Researcher: This site asks a binder to cover aromatic rings, pair with the backbone of an exposed strand, and accommodate the charged side chains on nearby helices. It belongs to an SCP domain-containing protein from the Terrabacteria group, and the binder is a nanobody.

Target sequence: MVKLVNAERSKAGCSPLTVNAKLTKAAQDHSQDMADHKNMSHTGSDGSSPGDRITKAGYSWSAYGENVAYGYNSPESVMQGWMTSPGHKRNILDCSFKEIGVGHAQPGDYWTQDFGAAQ

Starting nanobody: QVQLVESGGALVQPGGSLRLSCAASGRSISDDAVRWYRQAPGKEREWVAYISVRARLILYEDSVKGRFTISRDDARNTVYLQMNSLKPEDTAVYYCAAAVLIETAHRLYWGQGTQVTVSS

Co-folded model of the target and the binder:
């Protein structure tokens, strides 16, 4: 996943994203929450926003964004789906982000990308 | 353009109380998570408190837990920080910041700050 993201960012002239453990925890927990409730949404089952989740995970951000998807059985397929969606593509190609966390959960192949710029 | 204006900073004795206000204009704050930060002289800006949309999540930095309370009044477009049992180490410029959605990303917008001084 992260290699695919950084390949697209390189084409756009952006710096590569670094994996952040706190963003990864937030993204993985959200993917599992979506899988458990069979509900793809930026809003968690507890009503949380992506900002709430990354803050609770301890990530100090000056900017953040989130992409979600479900039903893709590989990193390559979900990346293709996101890159053909203007809003999702905008997050991947936002040069102001420096860090990323990725989540993937079963059943249903729920995916989350959490992007961040540190404070 | 969102504008955030902090107020309520003052000189106060140790053990005293202050309530800071963060008044927003140019947009409704009801859609935004809000944070309080502080910056003491010669130090980096540090997070103090967080309040989510509709106050569903409230978090505090450990050194202020039990003494500070963040709240929101969306009808008045204002967020508050109630500061009790103030200590000299709470002396700082206090800033509020709102997480504003711009296209697909949230970015922090900052107020100008209000000075809090705790001394005898």
């Amino acid at each position: 996943m992260v290699k695919l993201v950084n390949a697209e960012r390189s084409k756009a002239g952006c710096s590569p994203l670094t994996v952040n453990a706190k963003l990864t925890k937030a993204a993985q927990d959200h993917s599992q929450d979506m899988a458990d409730h069979k509900n793809m949404s930026h809003t968690g089952s507890d009503g949380s926003s992506p900002g709430d989740r990354i803050t609770k995970a301890g990530y100090s951000w000056s900017a953040y964004g989130e992409n979600v998807a479900y039903g893709y059985n590989s990193p390559e397929s979900v990346m293709q789906g996101w890159m053909t969606s203007p809003g999702h593509k905008r997050n991947i190609l936002d040069c102001s982000f420096k860090e990323i966390g990725v989540g993937h959960a079963q059943p249903g192949d729920y995916w989350t990308q959490d992007f961040g710029a540190a404070q | 353009q969102v504008q955030l204006v902090e107020s309520g900073g003052a000189l106060v004795q140790p053990g005293g109380s202050l309530r800071l206000s963060c008044a927003a204009s140019g947009r409704s704050i009801s859609d935004d998570a809000v944070r309080w930060y502080r910056q003491a002289p010669g130090k980096e800006r540090e997070w103090v408190a967080y309040i989510s949309v509709r106050a569903r999540l409230i978090l505090y930095e450990d050194s202020v837990k039990g003494r500070f309370t963040i709240s929101r009044d969306d009808a008045r477009n204002t967020v508050y920080l109630q500061m009790n049992s103030l200590k000299p180490e709470d002396t700082a410029v206090y800033y509020c910041a709102a997480a504003v959605l711009i296209e697909t990303a949230h970015r922090l917008y900052w107020g100008q700050g209000t000075q809090v001084t705790v001394s005898s």

How do they meet?

Modeller: Every structure and every shift in binding here is computed, not measured. Numbering runs sequentially along each chain, without an antibody scheme. In the binder's CDR3, His106 and Leu108 pair backbone to backbone with target Tyr64 and Ser62, while Glu103 forms a salt bridge with target Arg90. Binder Arg35 and Ala99 lie against target Trp61, and Tyr50 in CDR2 hydrogen-bonds to target Asp52. Each design is compared with the reference, the best one so far.

Researcher: Does Ser28→Thr + Leu101→Lys make this binder stickier to the target?

Modeller: Yes, it is predicted to be stickier, and it becomes the reference. Neither position 28 in CDR1 nor 101 in CDR3 holds a steady contact before or after, and binder Ala105 loses its packing against target Phe97. The contacts do not explain the gain.

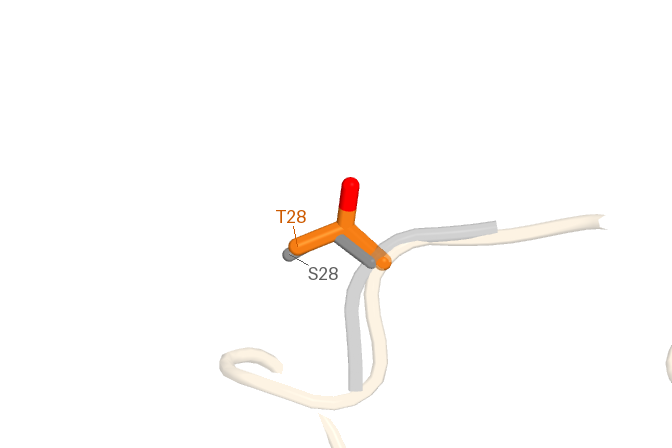
Ser28→Thr, with no target residue near enough to draw; close-ups show old side chains in gray, new ones in orange and target residues in blue. These views use one predicted model apiece and draw its polar contacts as dashes; some don't hold up in repeat predictions, and the text doesn't count them.

Researcher: Does Ile29→Leu make the association less stable?

Modeller: No, predicted stability is about the same, so Ile29 stays. Neither isomer engages the target from this CDR1 position. Binder Ala105 regains its packing against target Phe97, with no evident benefit.

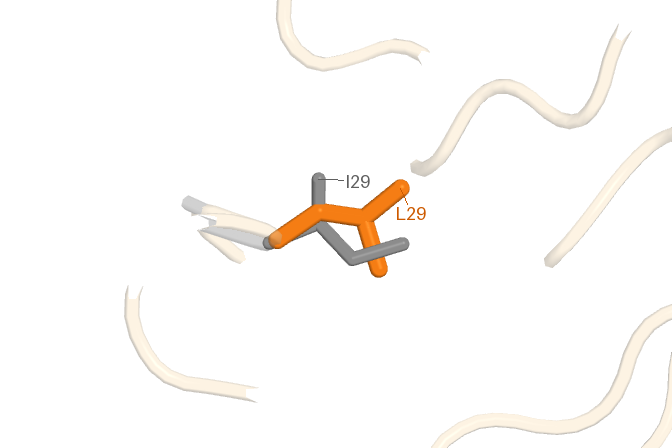
Ile29→Leu, with no target residue close enough to show.

Researcher: Which binds more tightly, Leu59→Asp or the reference?

Modeller: The reference, by prediction. Leu59 in CDR2 grazes target Thr55 and Lys56, whereas the aspartate design has no reliable bound structure. A nearby lysine might seem to invite an acid, but the leucine may be meeting the hydrocarbon parts of those side chains.

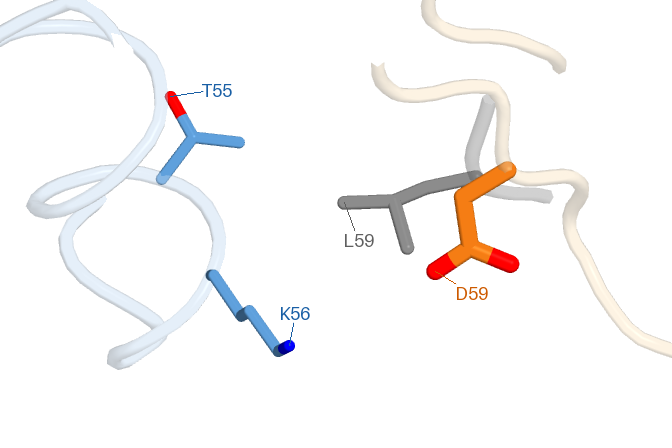
Leu59→Asp beside target Thr55 and Lys56.

Researcher: Does Ala105→Asn compromise recognition of the target?

Modeller: Yes, predicted recognition suffers badly. Ala105 in CDR3 lightly brushes target Tyr64, Asn91, Asp94 and Phe97. With asparagine the binder cannot be placed confidently, perhaps because that space is too tight for a larger, polar group.

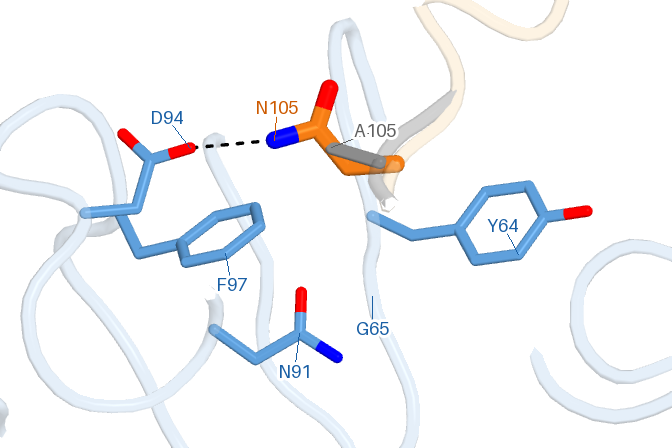
Ala105→Asn among target Tyr64, Gly65, Asn91, Asp94 and Phe97.

Researcher: Does His106→Tyr + Arg107→Ile make the binder stickier?

Modeller: No, it is predicted to be far less sticky. Binder His106 packs against target Tyr64 and hydrogen-bonds to it beyond their backbone pairing. Binder Arg107 forms a salt bridge with target Asp94 and a hydrogen bond with target Ser96. The new arrangement is uncertain. Isoleucine cannot supply those polar contacts and tyrosine may not fit histidine's place, but either change could be responsible.

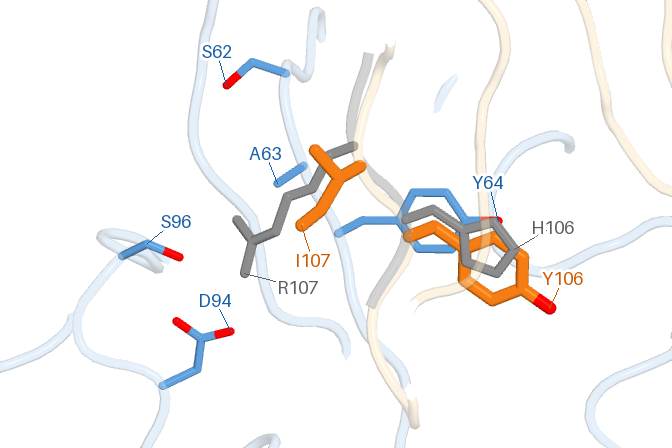
His106→Tyr + Arg107→Ile with target Ser62, Ala63, Tyr64, Asp94 and Ser96.

Researcher: Does Ala105→Phe + Leu108→Phe destabilize the association?

Modeller: Yes, the computed association is much less stable. Binder Ala105 has several close target neighbours, and Leu108 rests against target Trp61, Ser62 and Gln119. No dependable complex emerges with the phenylalanines. Their rigid rings may crowd CDR3 away from the target strand.

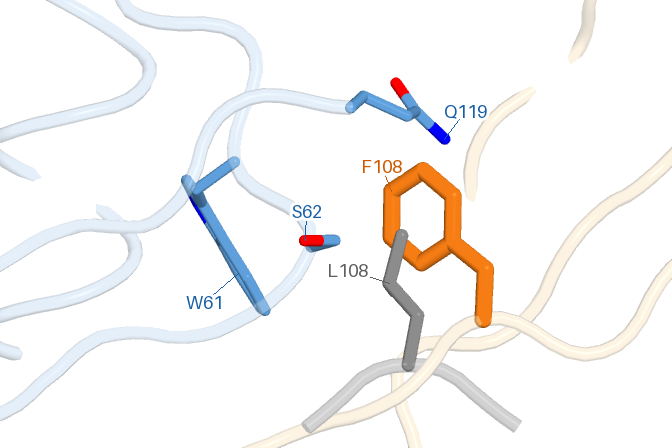
Leu108→Phe beside target Trp61, Ser62 and Gln119.

Researcher: Compare Thr104→Trp + His106→Tyr with the reference: which binds more tightly?

Modeller: The reference is expected to. Thr104 in CDR3 sits against Gly87 on a target helix and hydrogen-bonds to target Asn91, while binder His106 holds target Tyr64. The variant's placement is unresolved. Tryptophan may be too bulky for that close approach to the helix, though its effect is not isolated.

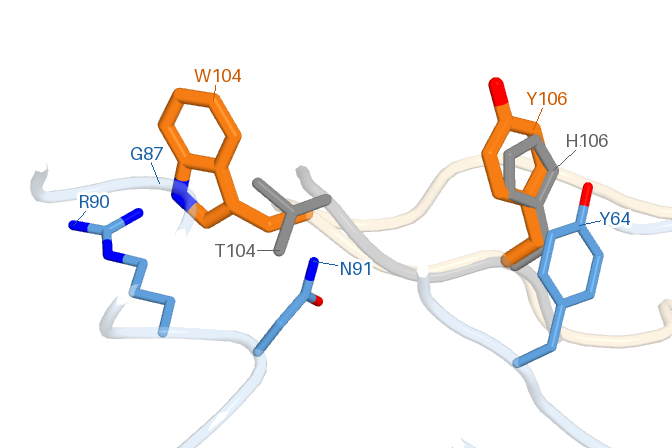
Thr104→Trp + His106→Tyr with target Tyr64, Gly87, Arg90 and Asn91.

Researcher: Does Ala99→Tyr compromise recognition?

Modeller: Yes, modelled recognition is poorer. Ala99 in CDR3 touches target Trp61. Tyrosine could in principle stack on that ring, but this design yields no trustworthy pose, suggesting there is room for little more than a methyl group.

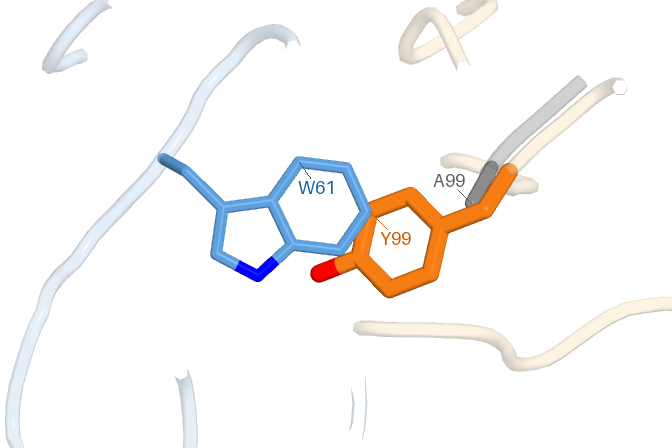
Ala99→Tyr next to target Trp61.

Researcher: Is the binder stickier with Leu59→Ser + Leu108→Trp?

Modeller: No, much less sticky in the prediction, and its position on the target is unclear. Serine may give up Leu59's light contact with target Thr55 and Lys56. Tryptophan may overfill Leu108's place beside target Trp61 and strain the backbone pairing with target Ser62. Their shares cannot be separated.

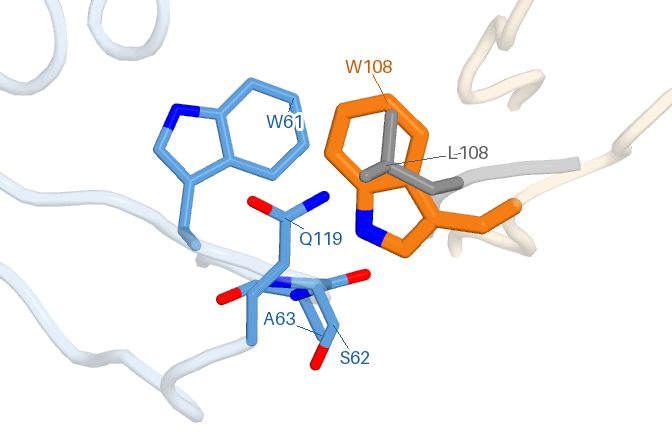
Leu108→Trp, with the variant laid onto the earlier design's pose, beside target Trp61, Ser62, Ala63 and Gln119.

Researcher: Does Arg56→Glu make the association less stable?

Modeller: Yes, predicted stability falls. Arg56 in CDR2 lies against Gly47 in a target loop, and the glutamate design has no convincing bound arrangement. Target Asp46 is adjacent, so the charge reversal plausibly introduces repulsion.

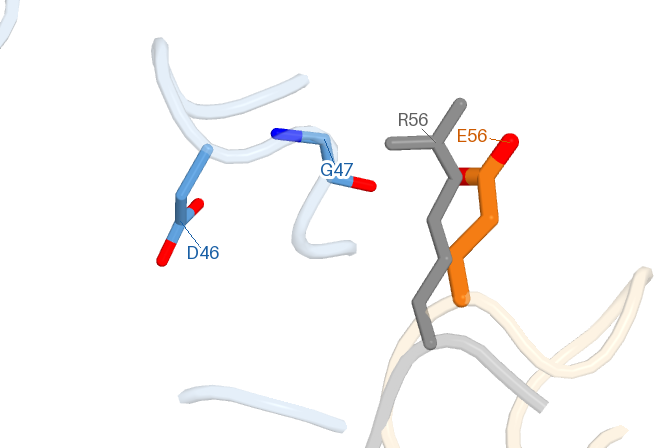
Arg56→Glu near target Asp46 and Gly47.

Researcher: Between Arg35→Ile and the reference, which holds the target more tightly?

Modeller: The variant, by a large predicted margin. It becomes the reference, keeping Thr28 and Lys101. Arg35 in CDR1 hydrogen-bonds to target Thr55 and the backbone of target Trp61, and also packs against that tryptophan. Isoleucine keeps only the packing. Elsewhere, binder Trp110 gains contact with target Gln119, binder Tyr37 loses its hydrogen bond to that residue, and binder Arg56 eases off target Gly47. A compact hydrophobic group may cover the ring without the cost of stripping water from a charge, a cost that arginine's hydrogen bonds may not repay.

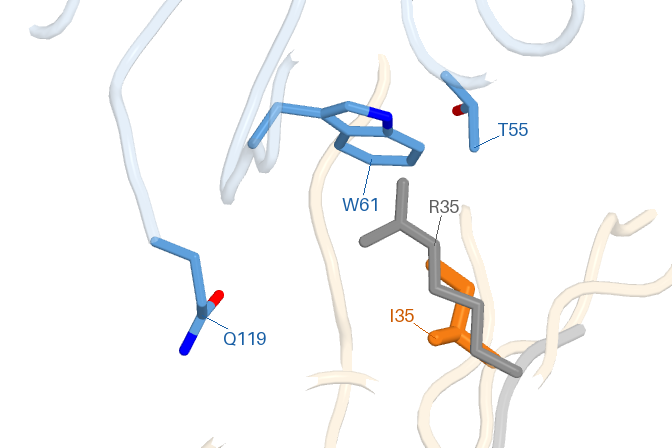
Arg35→Ile with target Thr55, Trp61 and Gln119.

Researcher: Does Lys101→Leu + Thr104→Ser compromise recognition?

Modeller: Yes, recognition is predicted to weaken. Binder position 101 has no lasting target contact either way. Ser104 keeps the hydrogen bond to target Asn91 but loses threonine's packing against target Gly87 and Arg90. The missing methyl is a plausible cause, although the reversion at 101 may contribute.

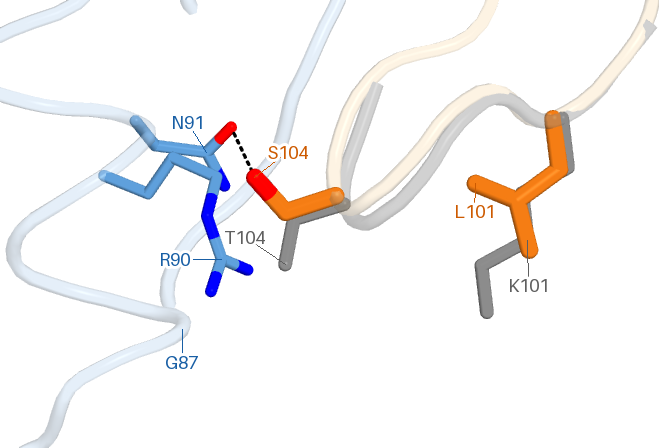
Lys101→Leu + Thr104→Ser with target Gly87, Arg90 and Asn91.

Researcher: Does Arg56→Tyr + Ala99→Ile make the binder stickier?

Modeller: No, it is computed to be far less sticky, with no reliable pose. Binder Arg56 now only skims target Asp46 and Gly47, and Ala99 still meets target Trp61. Losing a positive charge near the aspartate, pushing a branched side chain against the ring, or both, could account for it.

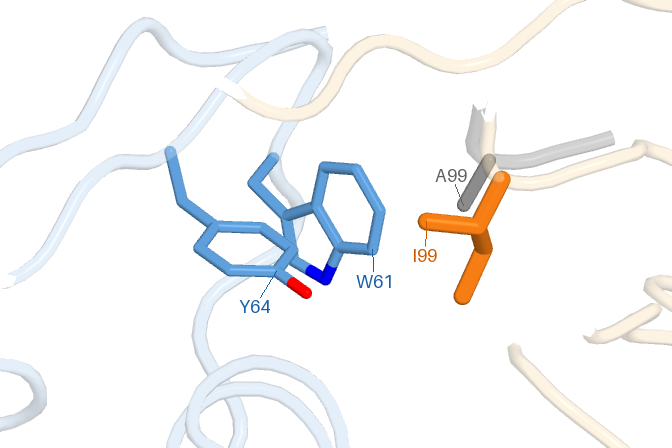
Ala99→Ile beside target Trp61 and Tyr64.

Researcher: Is the association less stable with Arg107→Gln?

Modeller: Yes, predicted stability drops sharply. In the current reference, binder Arg107 only brushes target Ser62 and Ala63, and glutamine does the same, so these contacts do not explain the loss. The salt bridge to target Asp94 in earlier designs hints that the charge matters.

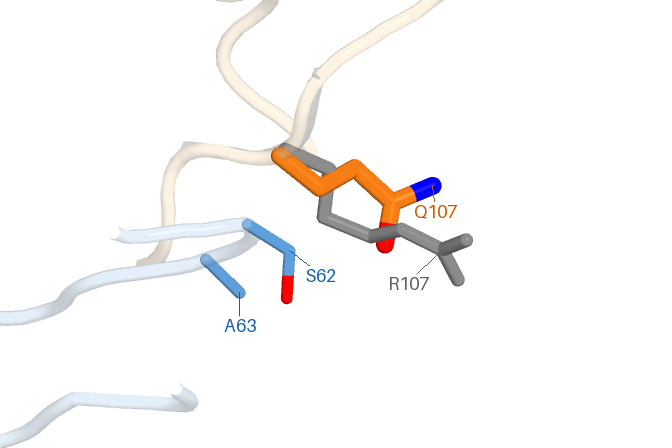
Arg107→Gln near target Ser62 and Ala63.

Researcher: Which binds more tightly, Ala99→Met + Thr104→Tyr or the reference?

Modeller: The reference, by a wide computed margin. Both changes enlarge binder residues that sit directly against the target: Ala99 at target Trp61, and Thr104 at target Gly87, Arg90 and Asn91. The variant cannot be positioned with confidence, and crowding at either spot could be why.

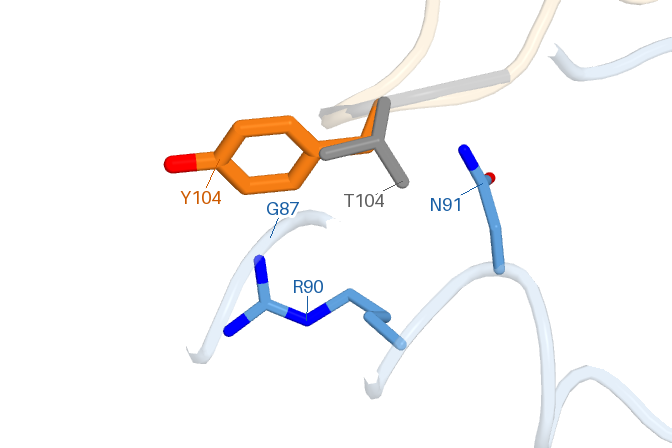
Thr104→Tyr with target Gly87, Arg90 and Asn91.

Researcher: Does Leu57→Asn + Ala99→Asp compromise recognition?

Modeller: Yes, predicted recognition declines. In CDR2, Asn57 replaces leucine's packing against target Asp52 with a hydrogen bond. Binder Asp99 still touches target Trp61 and adds packing and a hydrogen bond with target Tyr64. However, binder Ile35, Tyr37 and Leu59 lose their packing against target Trp61, Gln119 and Thr55, respectively. The new polar contacts seem not to make up for the looser fit.

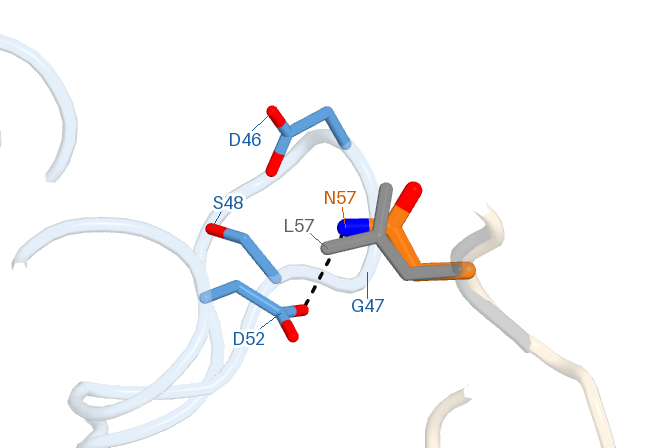
Leu57→Asn, with the old binder laid onto the new pose, near target Asp46, Gly47, Ser48 and Asp52.

Researcher: Which design is best overall?

Modeller: The one carrying Ser28→Thr + Arg35→Ile + Leu101→Lys. It is predicted to bind far better than the start, and its interface is modelled with confidence.

Final sequence: QVQLVESGGALVQPGGSLRLSCAASGRTISDDAVIWYRQAPGKEREWVAYISVRARLILYEDSVKGRFTISRDDARNTVYLQMNSLKPEDTAVYYCAAAVKIETAHRLYWGQGTQVTVSS

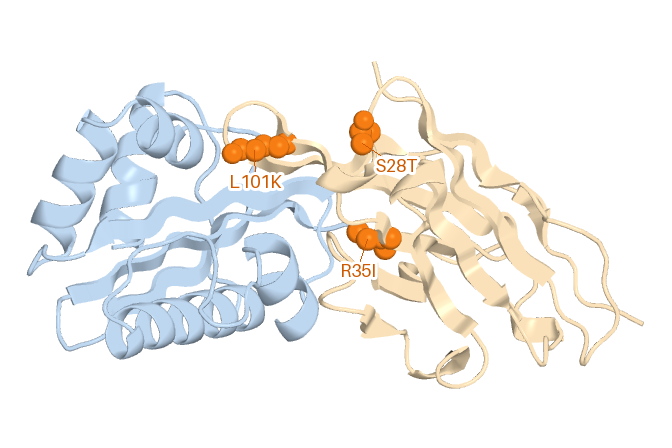
The whole final complex, with the target in pale blue, the binder in pale orange and side chains that differ from the start as orange spheres.

Researcher: What does this target want from a binder?

Modeller: The predictions favor compact nonpolar side chains around target Trp61: binder Ile35, Ala99 and Leu108, with Ile35 the clearest single gain. Along the target strand, they favor keeping the backbone pairing of binder His106 and Leu108, with arginine at 107 and a small alanine at 105. Threonine at 104 offers both packing and a hydrogen bond to target Asn91. The evidence for 104, 106 and 108 comes only from paired changes.

Around that core, leucine is preferred to aspartate at binder position 59, and arginine to glutamate at 56. Binder Tyr50 and Leu57 meet target Asp52, Glu103 pairs with target Arg90, and framework Tyr37 and Trp110 rest against target Gln119, though no design isolates their worth. The predictions argue against adding bulk to the close-fitting CDR3 positions, placing acids at 56 or 59, and trading nonpolar packing for extra hydrogen bonds.